Client: The target is a PRC-barrel domain-containing protein from Clostridia.

Its sequence is: MRNMRLLVGMPVICEGRKLGRVVQAQASDDLTHMIGLFIDAGIRGTRFIPSKDVIMLGEVAILVDSAGQRSERKDCGYPRRALDTEGKRLGAICSANVNEISLNIESLELSTGWLEDILSGRRRVKQFSVTQPGGEVVVIEWEGETE

The starting minibinder is: HEEEEEEEEEKRMLLRELAAMIIEVKKFIKEQKKKNTKKSRKKVKKAKKQLKKAKKVLENPDKYTPKELEKMIKGFVKFLRAQ

Consultant: Every structure and binding effect here is a computed prediction, not a measurement.

Client: What does Glu6Lys/Leu14Met do to the binder?

Consultant: Predicted binding is weaker, so the starting sequence remains the working design. On helix 1, Met14 meets target Ile13 and Leu63 as leucine does, and Lys6 only grazes target Arg17. Binder Glu3 gains a salt bridge to that arginine, while Glu17 loses its packing against target Glu59. These small shifts don't clearly explain the decline.

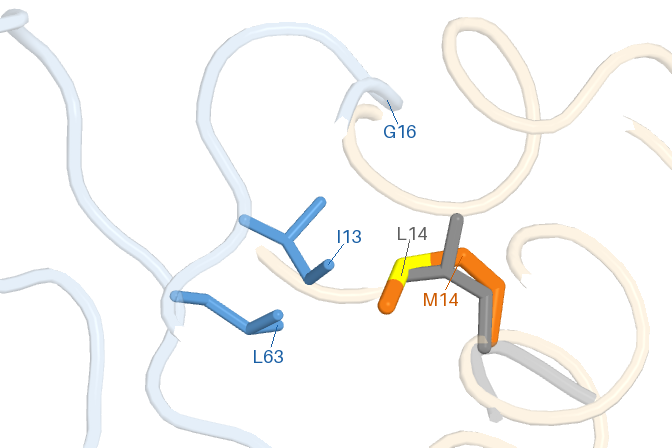
Leu14Met beside target Ile13 and Leu63, with the old side chain gray, the new one orange and target residues blue. The close-ups each come from a single predicted structure, whose polar contacts are dashed; the text goes by what most predictions agree on, which may be fewer bonds.

Client: How about Glu17Tyr/Glu70Trp?

Consultant: That gives far weaker predicted binding, with no reliable placement of the binder. In the working design, Glu17 on helix 1 hydrogen-bonds to the target backbone at Glu59, Val60 and Ala61, and Glu70 on helix 3 does so at Glu15 and Gly16. Carboxylates suit exposed backbone NH groups in loops, and bulky aromatics probably cannot take over that role.

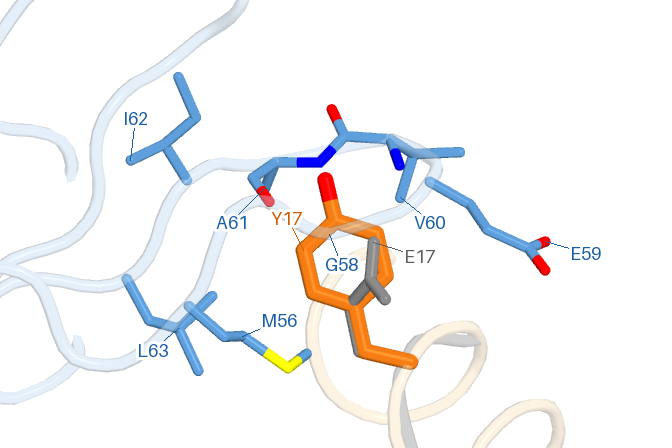
Glu17Tyr, overlaid on the working design's pose, near target Met56, Glu59, Val60 and Ala61.

Client: And Met21Asn/Lys74Met?

Consultant: Binding is predicted to be much weaker, and the pose is uncertain. Binder Met21 normally rests on target Met56, a greasy partner for polar asparagine. Lys74 lies against target Ile55 and forms a salt bridge with Asp65, which methionine cannot make. Either substitution could contribute.

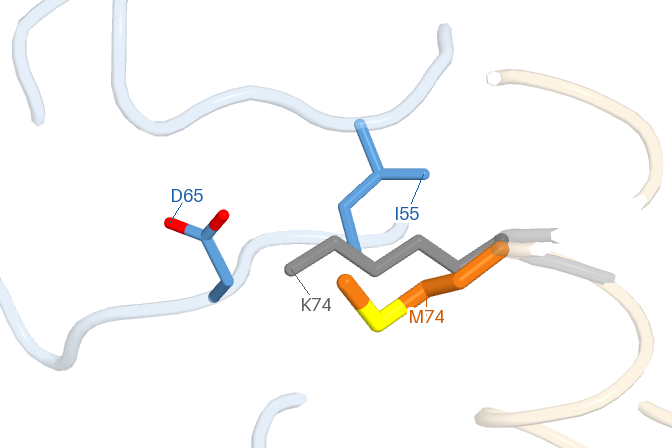
Lys74Met with target Ile55 and Asp65.

Client: What happens with Lys74Glu/Arg81Lys, on helix 3?

Consultant: Predicted binding is about the same, and the working design stays. Glu74 still touches target Ile55 but puts a like charge near Asp65. Lys81 keeps contact with target Ile101 while losing arginine's hydrogen bonds to the Ile55 and Ile101 backbone. Neither those bonds nor the salt bridge appears essential here.

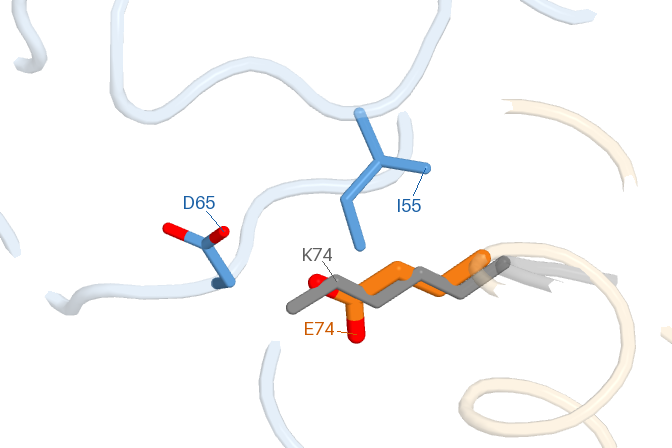
Lys74Glu next to target Ile55 and Asp65.

Client: What about Met21Val/Lys67Ala?

Consultant: Predicted binding is stronger, and this becomes the working design. Val21 retains the hydrophobic contact with target Met56, while Ala67 only brushes the target's Glu15 loop, where lysine leans. Binder Glu70 shifts its packing from target Glu15 to Ile13 and Cys14, and Arg81 adds a hydrogen bond to the backbone of target Val54, though Ile73 leaves target Met56. Smaller side chains may let the helices settle better, but neither substitution is isolated.

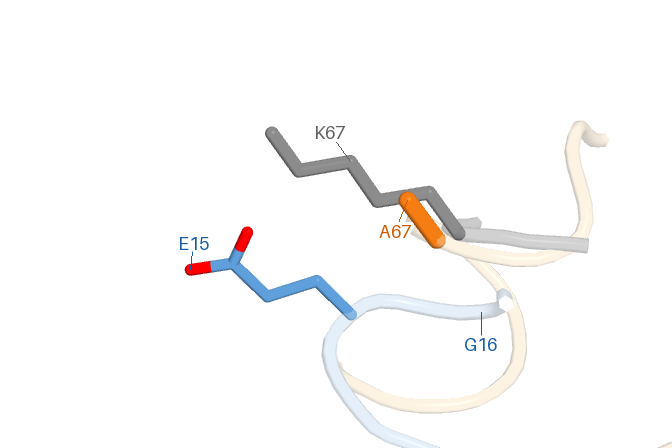
Lys67Ala beside target Glu15 and Gly16.

Client: From there, how does Glu17Ser/Arg81Leu fare?

Consultant: Its computed binding is far weaker, without a dependable pose. Serine is probably too short to reach the target loop as Glu17 does, and leucine cannot reproduce Arg81's hydrogen bonds to the backbone of target Val54, Ile55 and Ile101.

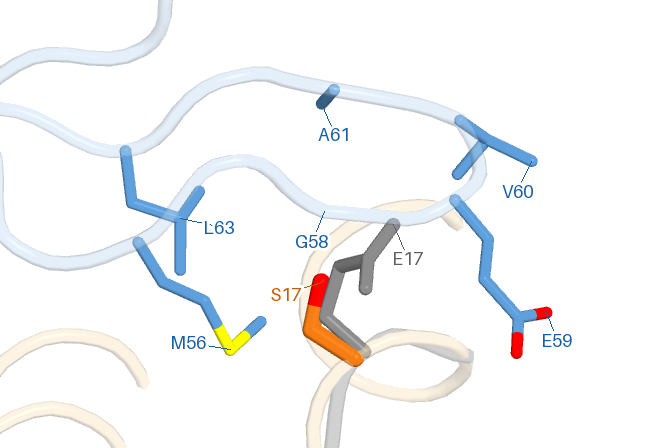
Glu17Ser, superimposed on the working design's pose, with target Glu59, Val60 and Ala61.

Client: And Glu3Arg/Glu70Lys?

Consultant: Much weaker binding is predicted, and no trustworthy complex emerges. Binder Glu3 only skims target Arg17, so position 70 is the likelier cause. Lysine cannot accept the hydrogen bonds that glutamate takes from the backbone of target Glu15 and Gly16.

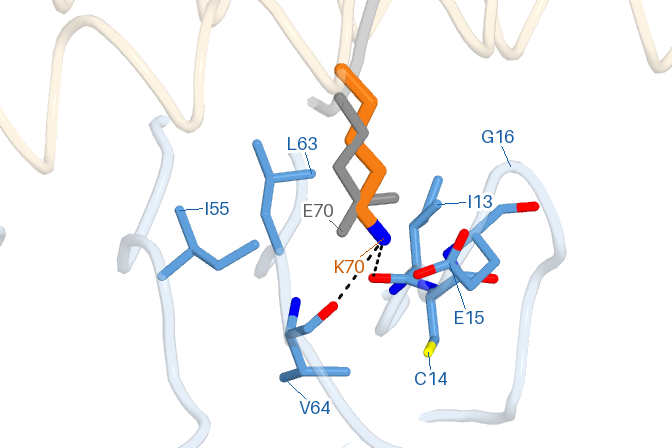
Glu70Lys among target Ile13, Cys14, Glu15 and Gly16.

Client: What comes of Leu14Asn/Val77Ile?

Consultant: Predicted binding is far weaker, leaving the new contacts uncertain. Binder Leu14 covers target Ile13 and Leu63, while Val77 sits against target Ile55, Met56 and Ile101. Asparagine may be too polar for the first patch, or isoleucine too large for the second.

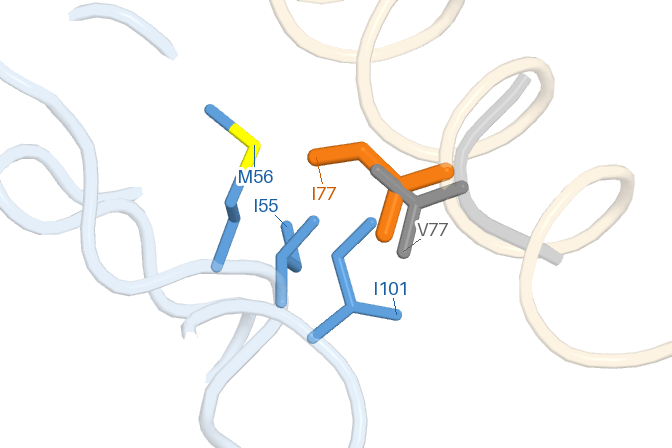
Val77Ile, placed on the working design's pose, near target Ile55, Met56 and Ile101.

Client: How does Arg16Lys/Ala67Lys compare?

Consultant: It leaves predicted binding essentially unchanged and isn't carried forward. Lys16 keeps arginine's contact with target Val60 but loses the salt bridge to Glu59, and Lys67 again leans on target Glu15. Unless the effects cancel, both positions tolerate these changes, which hints that Val21 matters more than Ala67 in the earlier gain.

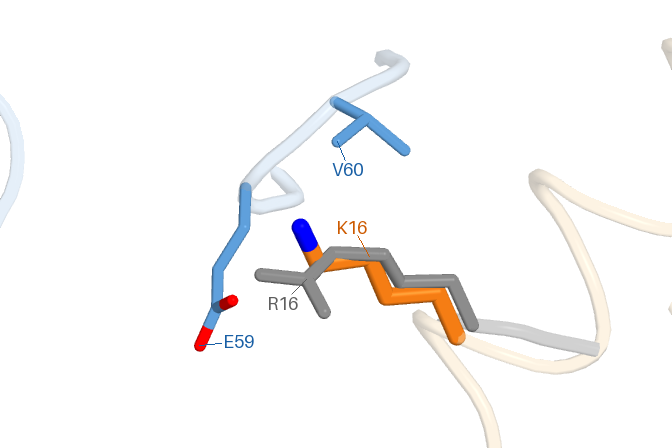
Arg16Lys beside target Glu59 and Val60.

Client: And Glu17Phe/Ala67Lys?

Consultant: This variant is predicted to bind more weakly. Phe17 lies against target Met56, Gly58, Ala61, Ile62 and Leu63, but the ring apparently doesn't make up for glutamate's hydrogen bonds. Lys67 finds no lasting partner this time. Binder Glu10 also moves its backbone bond from target Lys18 to Gly16, and Met13 loses target Val60.

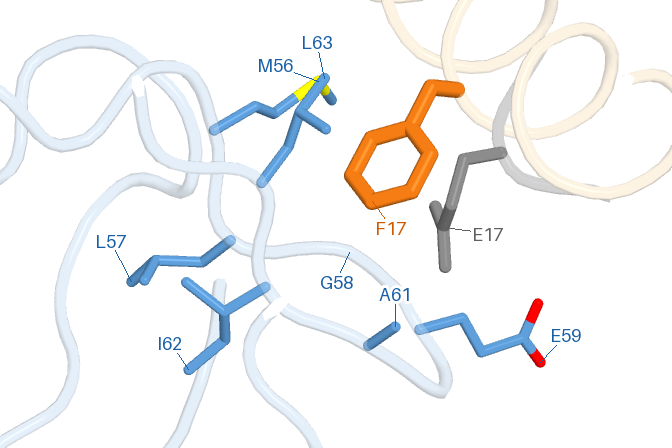
Glu17Phe with target Met56, Gly58, Ala61, Ile62 and Leu63.

Client: What does Glu70Arg/Ile73Val give?

Consultant: Far weaker predicted binding, with no settled binding mode. Arginine presents hydrogen-bond donors where the target's Glu15 and Gly16 backbone seems to need an acceptor. Shortening binder Ile73 may also loosen its contact with target Leu63.

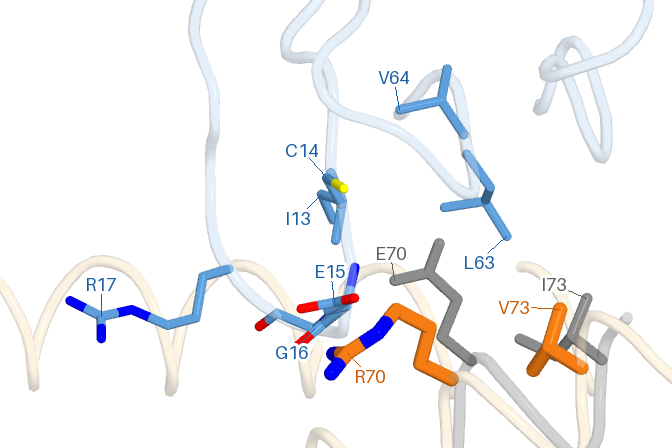
Glu70Arg/Ile73Val, overlaid on the working design's pose, near target Ile13, Glu15, Gly16 and Leu63.

Client: What about Glu70Asp/Val77Leu?

Consultant: Modelled binding is much weaker, although both substitutions are conservative. Asp70 still bonds to the backbone of target Glu15 and Gly16, but loses glutamate's packing against Ile13, Cys14 and Ile55. Leu77 keeps target Met56 and Ile101 but loses Ile55, and binder Arg81 gives up its bond to target Val54. Reach and shape seem to matter along with chemical class.

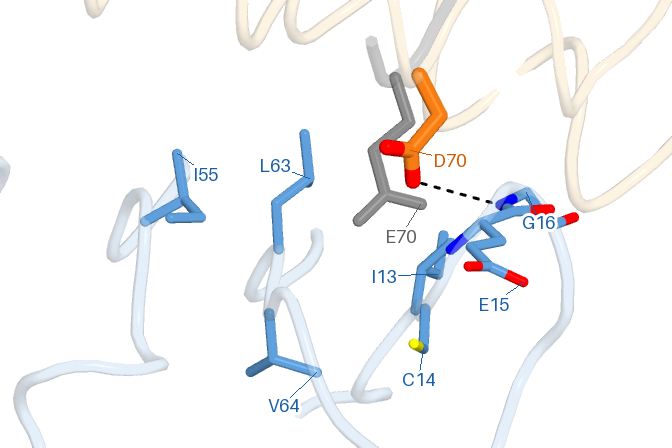
Glu70Asp with target Ile13, Cys14, Glu15, Gly16 and Ile55.

Client: And Lys74Glu/Arg81Tyr?

Consultant: The prediction is for far weaker binding, with the binder's position unresolved. Lys74Glu gives up the salt bridge to target Asp65, but is tolerated alongside Lys81 in the starting design, so suspicion falls on Tyr81. A rigid ring may fit poorly beside target Ile101, where flexible, positive side chains are accepted.

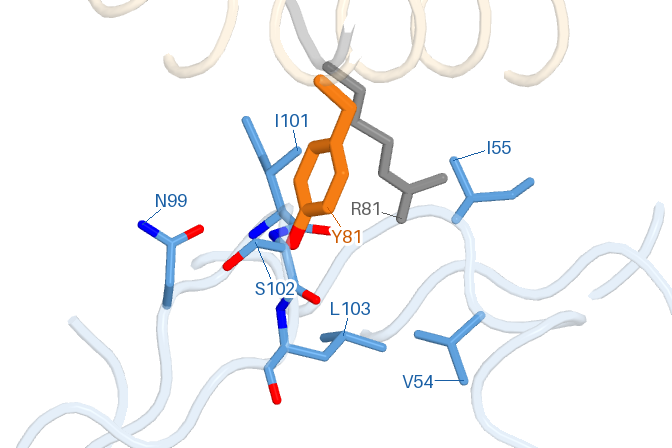
Arg81Tyr, superimposed on the working design's pose, beside target Val54, Ile55 and Ile101.

Client: How does Glu70Ser/Leu80Glu turn out?

Consultant: It is expected to bind much more weakly. Ser70 keeps a hydrogen bond to target Gly16, but loses the one to Glu15 and the packing against Ile13, Cys14 and Ile55. Binder Arg81 loses its bond to target Val54 too. Position 80 only grazes target Ile101 with either residue, so the shortened side chain at 70 is the more plausible cause.

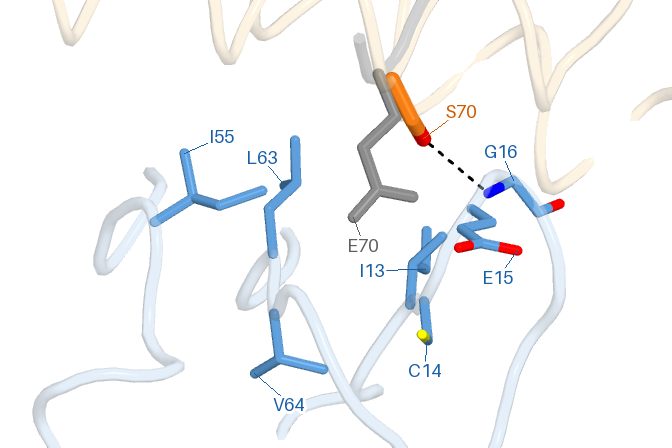
Glu70Ser near target Ile13, Cys14, Glu15 and Gly16.

Client: What happens with Glu17Ser/Arg81Tyr?

Consultant: Predicted binding is again far weaker, and no convincing pose appears. The variant removes both Glu17's grip on the target's Glu59 loop and Arg81's backbone bonds around target Ile55. Each substitution also appears in another poorly performing pair, but never alone, so their shares are unknown.

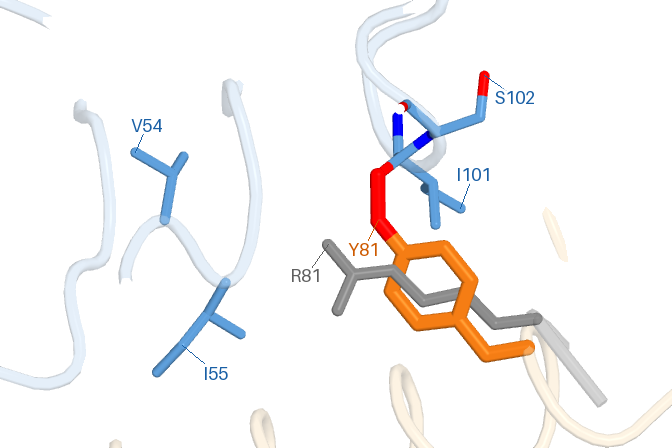
Arg81Tyr with target Val54, Ile55, Ile101 and Ser102.

Client: And Arg16Lys/Ala20Phe?

Consultant: Stronger binding is predicted, so both join the working design. On helix 1, Ala20 scarcely reaches target Glu59, whereas Phe20 lies against target Met56 and Glu100. Aromatic rings pair well with methionine. Lys16 keeps target Val60 and drops the Glu59 salt bridge. Since Arg16Lys also belongs to a neutral pair, the added ring probably supplies the gain.

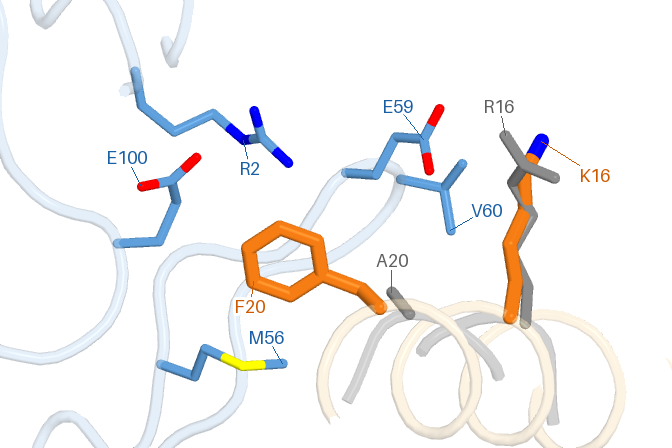
Arg16Lys/Ala20Phe beside target Met56, Glu59, Val60 and Glu100.

Client: What does Met13Asp/Glu17Met do?

Consultant: It makes predicted binding much weaker. Asp13 stays by target Val60 and Ala61 but loses Pro11 and Ile13, and brings a charge to a nonpolar patch. Met17 touches the same target residues as Phe17, likewise without glutamate's hydrogen bonds. Binder Lys16 and Pro66 lose their packing too. Both substitutions plausibly hurt.

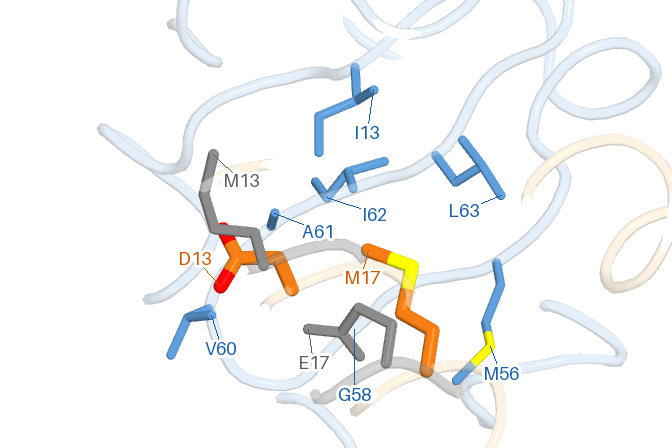
Met13Asp/Glu17Met among target Ile13, Met56, Val60, Ala61 and Leu63.

Client: How about Lys74Leu/Leu80Gln?

Consultant: Computed binding is weaker. Leu74 retains target Ile55 without the Asp65 salt bridge, and Gln80 loses leucine's faint contact with target Ile101. Binder Glu24, Val77 and Arg81 also stop packing against that isoleucine. Because the salt bridge looks dispensable in Lys74Glu/Arg81Lys, this loosening may be the better explanation.

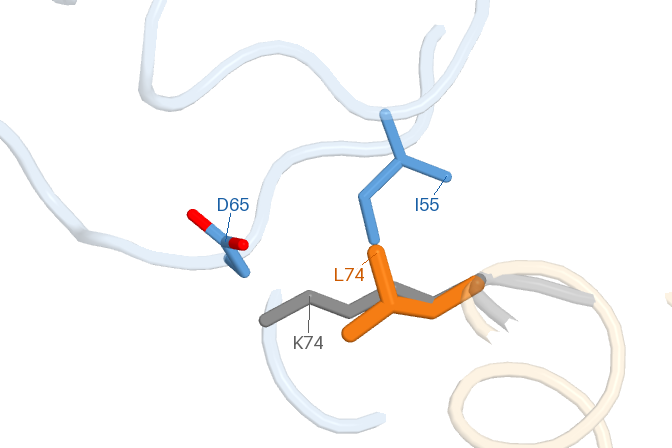
Lys74Leu with target Ile55 and Asp65.

Client: And Glu10Val/Val25Leu?

Consultant: Predicted binding is stronger, and both substitutions are kept. On helix 1, Glu10 rests on target Arg17 and bonds to the Lys18 backbone, whereas Val10 meets target Ile13 and Gly16. Binder Met13 and Leu14 give up that isoleucine, Glu9 gains a salt bridge to target Lys18, and Leu80 settles against target Ile101. A compact hydrophobic residue seems to suit position 10. Residue 25 has no persistent target contact before or after, though an indirect contribution is possible.

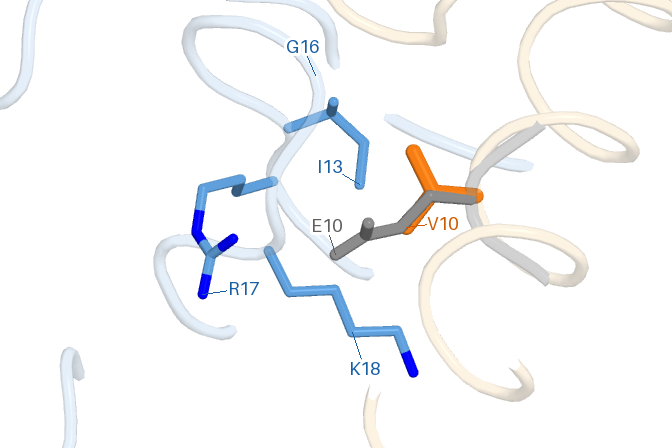
Glu10Val near target Ile13, Gly16, Arg17 and Lys18.

Client: Which design is best overall?

Consultant: The one carrying Glu10Val/Arg16Lys/Ala20Phe/Met21Val/Val25Leu/Lys67Ala. Its predicted binding is far stronger than the starting design's, and its interface is modelled with confidence.

Its sequence is: HEEEEEEEEVKRMLLKELAFVIIELKKFIKEQKKKNTKKSRKKVKKAKKQLKKAKKVLENPDKYTPAELEKMIKGFVKFLRAQ

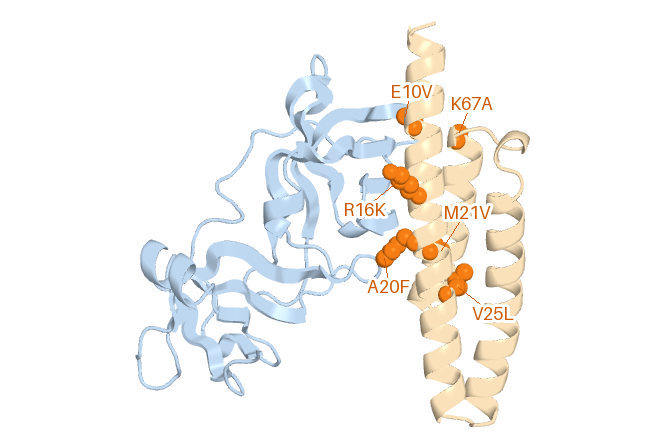
The final complex, with the target pale blue, the binder pale orange and side chains that differ from the start as orange spheres.

Client: So what does this target want from a binder?

Consultant: The predictions favor two helices that cover a hydrophobic patch on the target's strands and hold the neighboring loops with glutamates. Binder Glu17 bonds to the backbone of target Glu59, Val60 and Ala61, and binder Glu70 to that of target Glu15 and Gly16. Both loops contain an acidic residue, yet a carboxylate suits them because its partner is the backbone. Every variant replacing either glutamate has weaker predicted binding, even with aspartate at 70, although each carries a second substitution.

Around those anchors, the favored side chains are nonpolar. Binder Val10 meets target Ile13, Met13 covers target Pro11, Val60 and Ala61, and Leu14 and Ile73 share target Leu63. Binder Phe20, Val21 and Val77 surround target Met56, with Val77 and Leu80 reaching target Ile101. Binder position 81 appears to prefer a long, positive side chain, with arginine adding backbone bonds. Position 67 and the salt bridges from 16 and 74 look more negotiable.

The predictions argue against replacing the anchoring glutamates or putting tyrosine at binder position 81. More tentatively, since the substitutions come in pairs, they disfavor polar residues at 13, 14, 21 and 80, and side chains larger than valine at 77.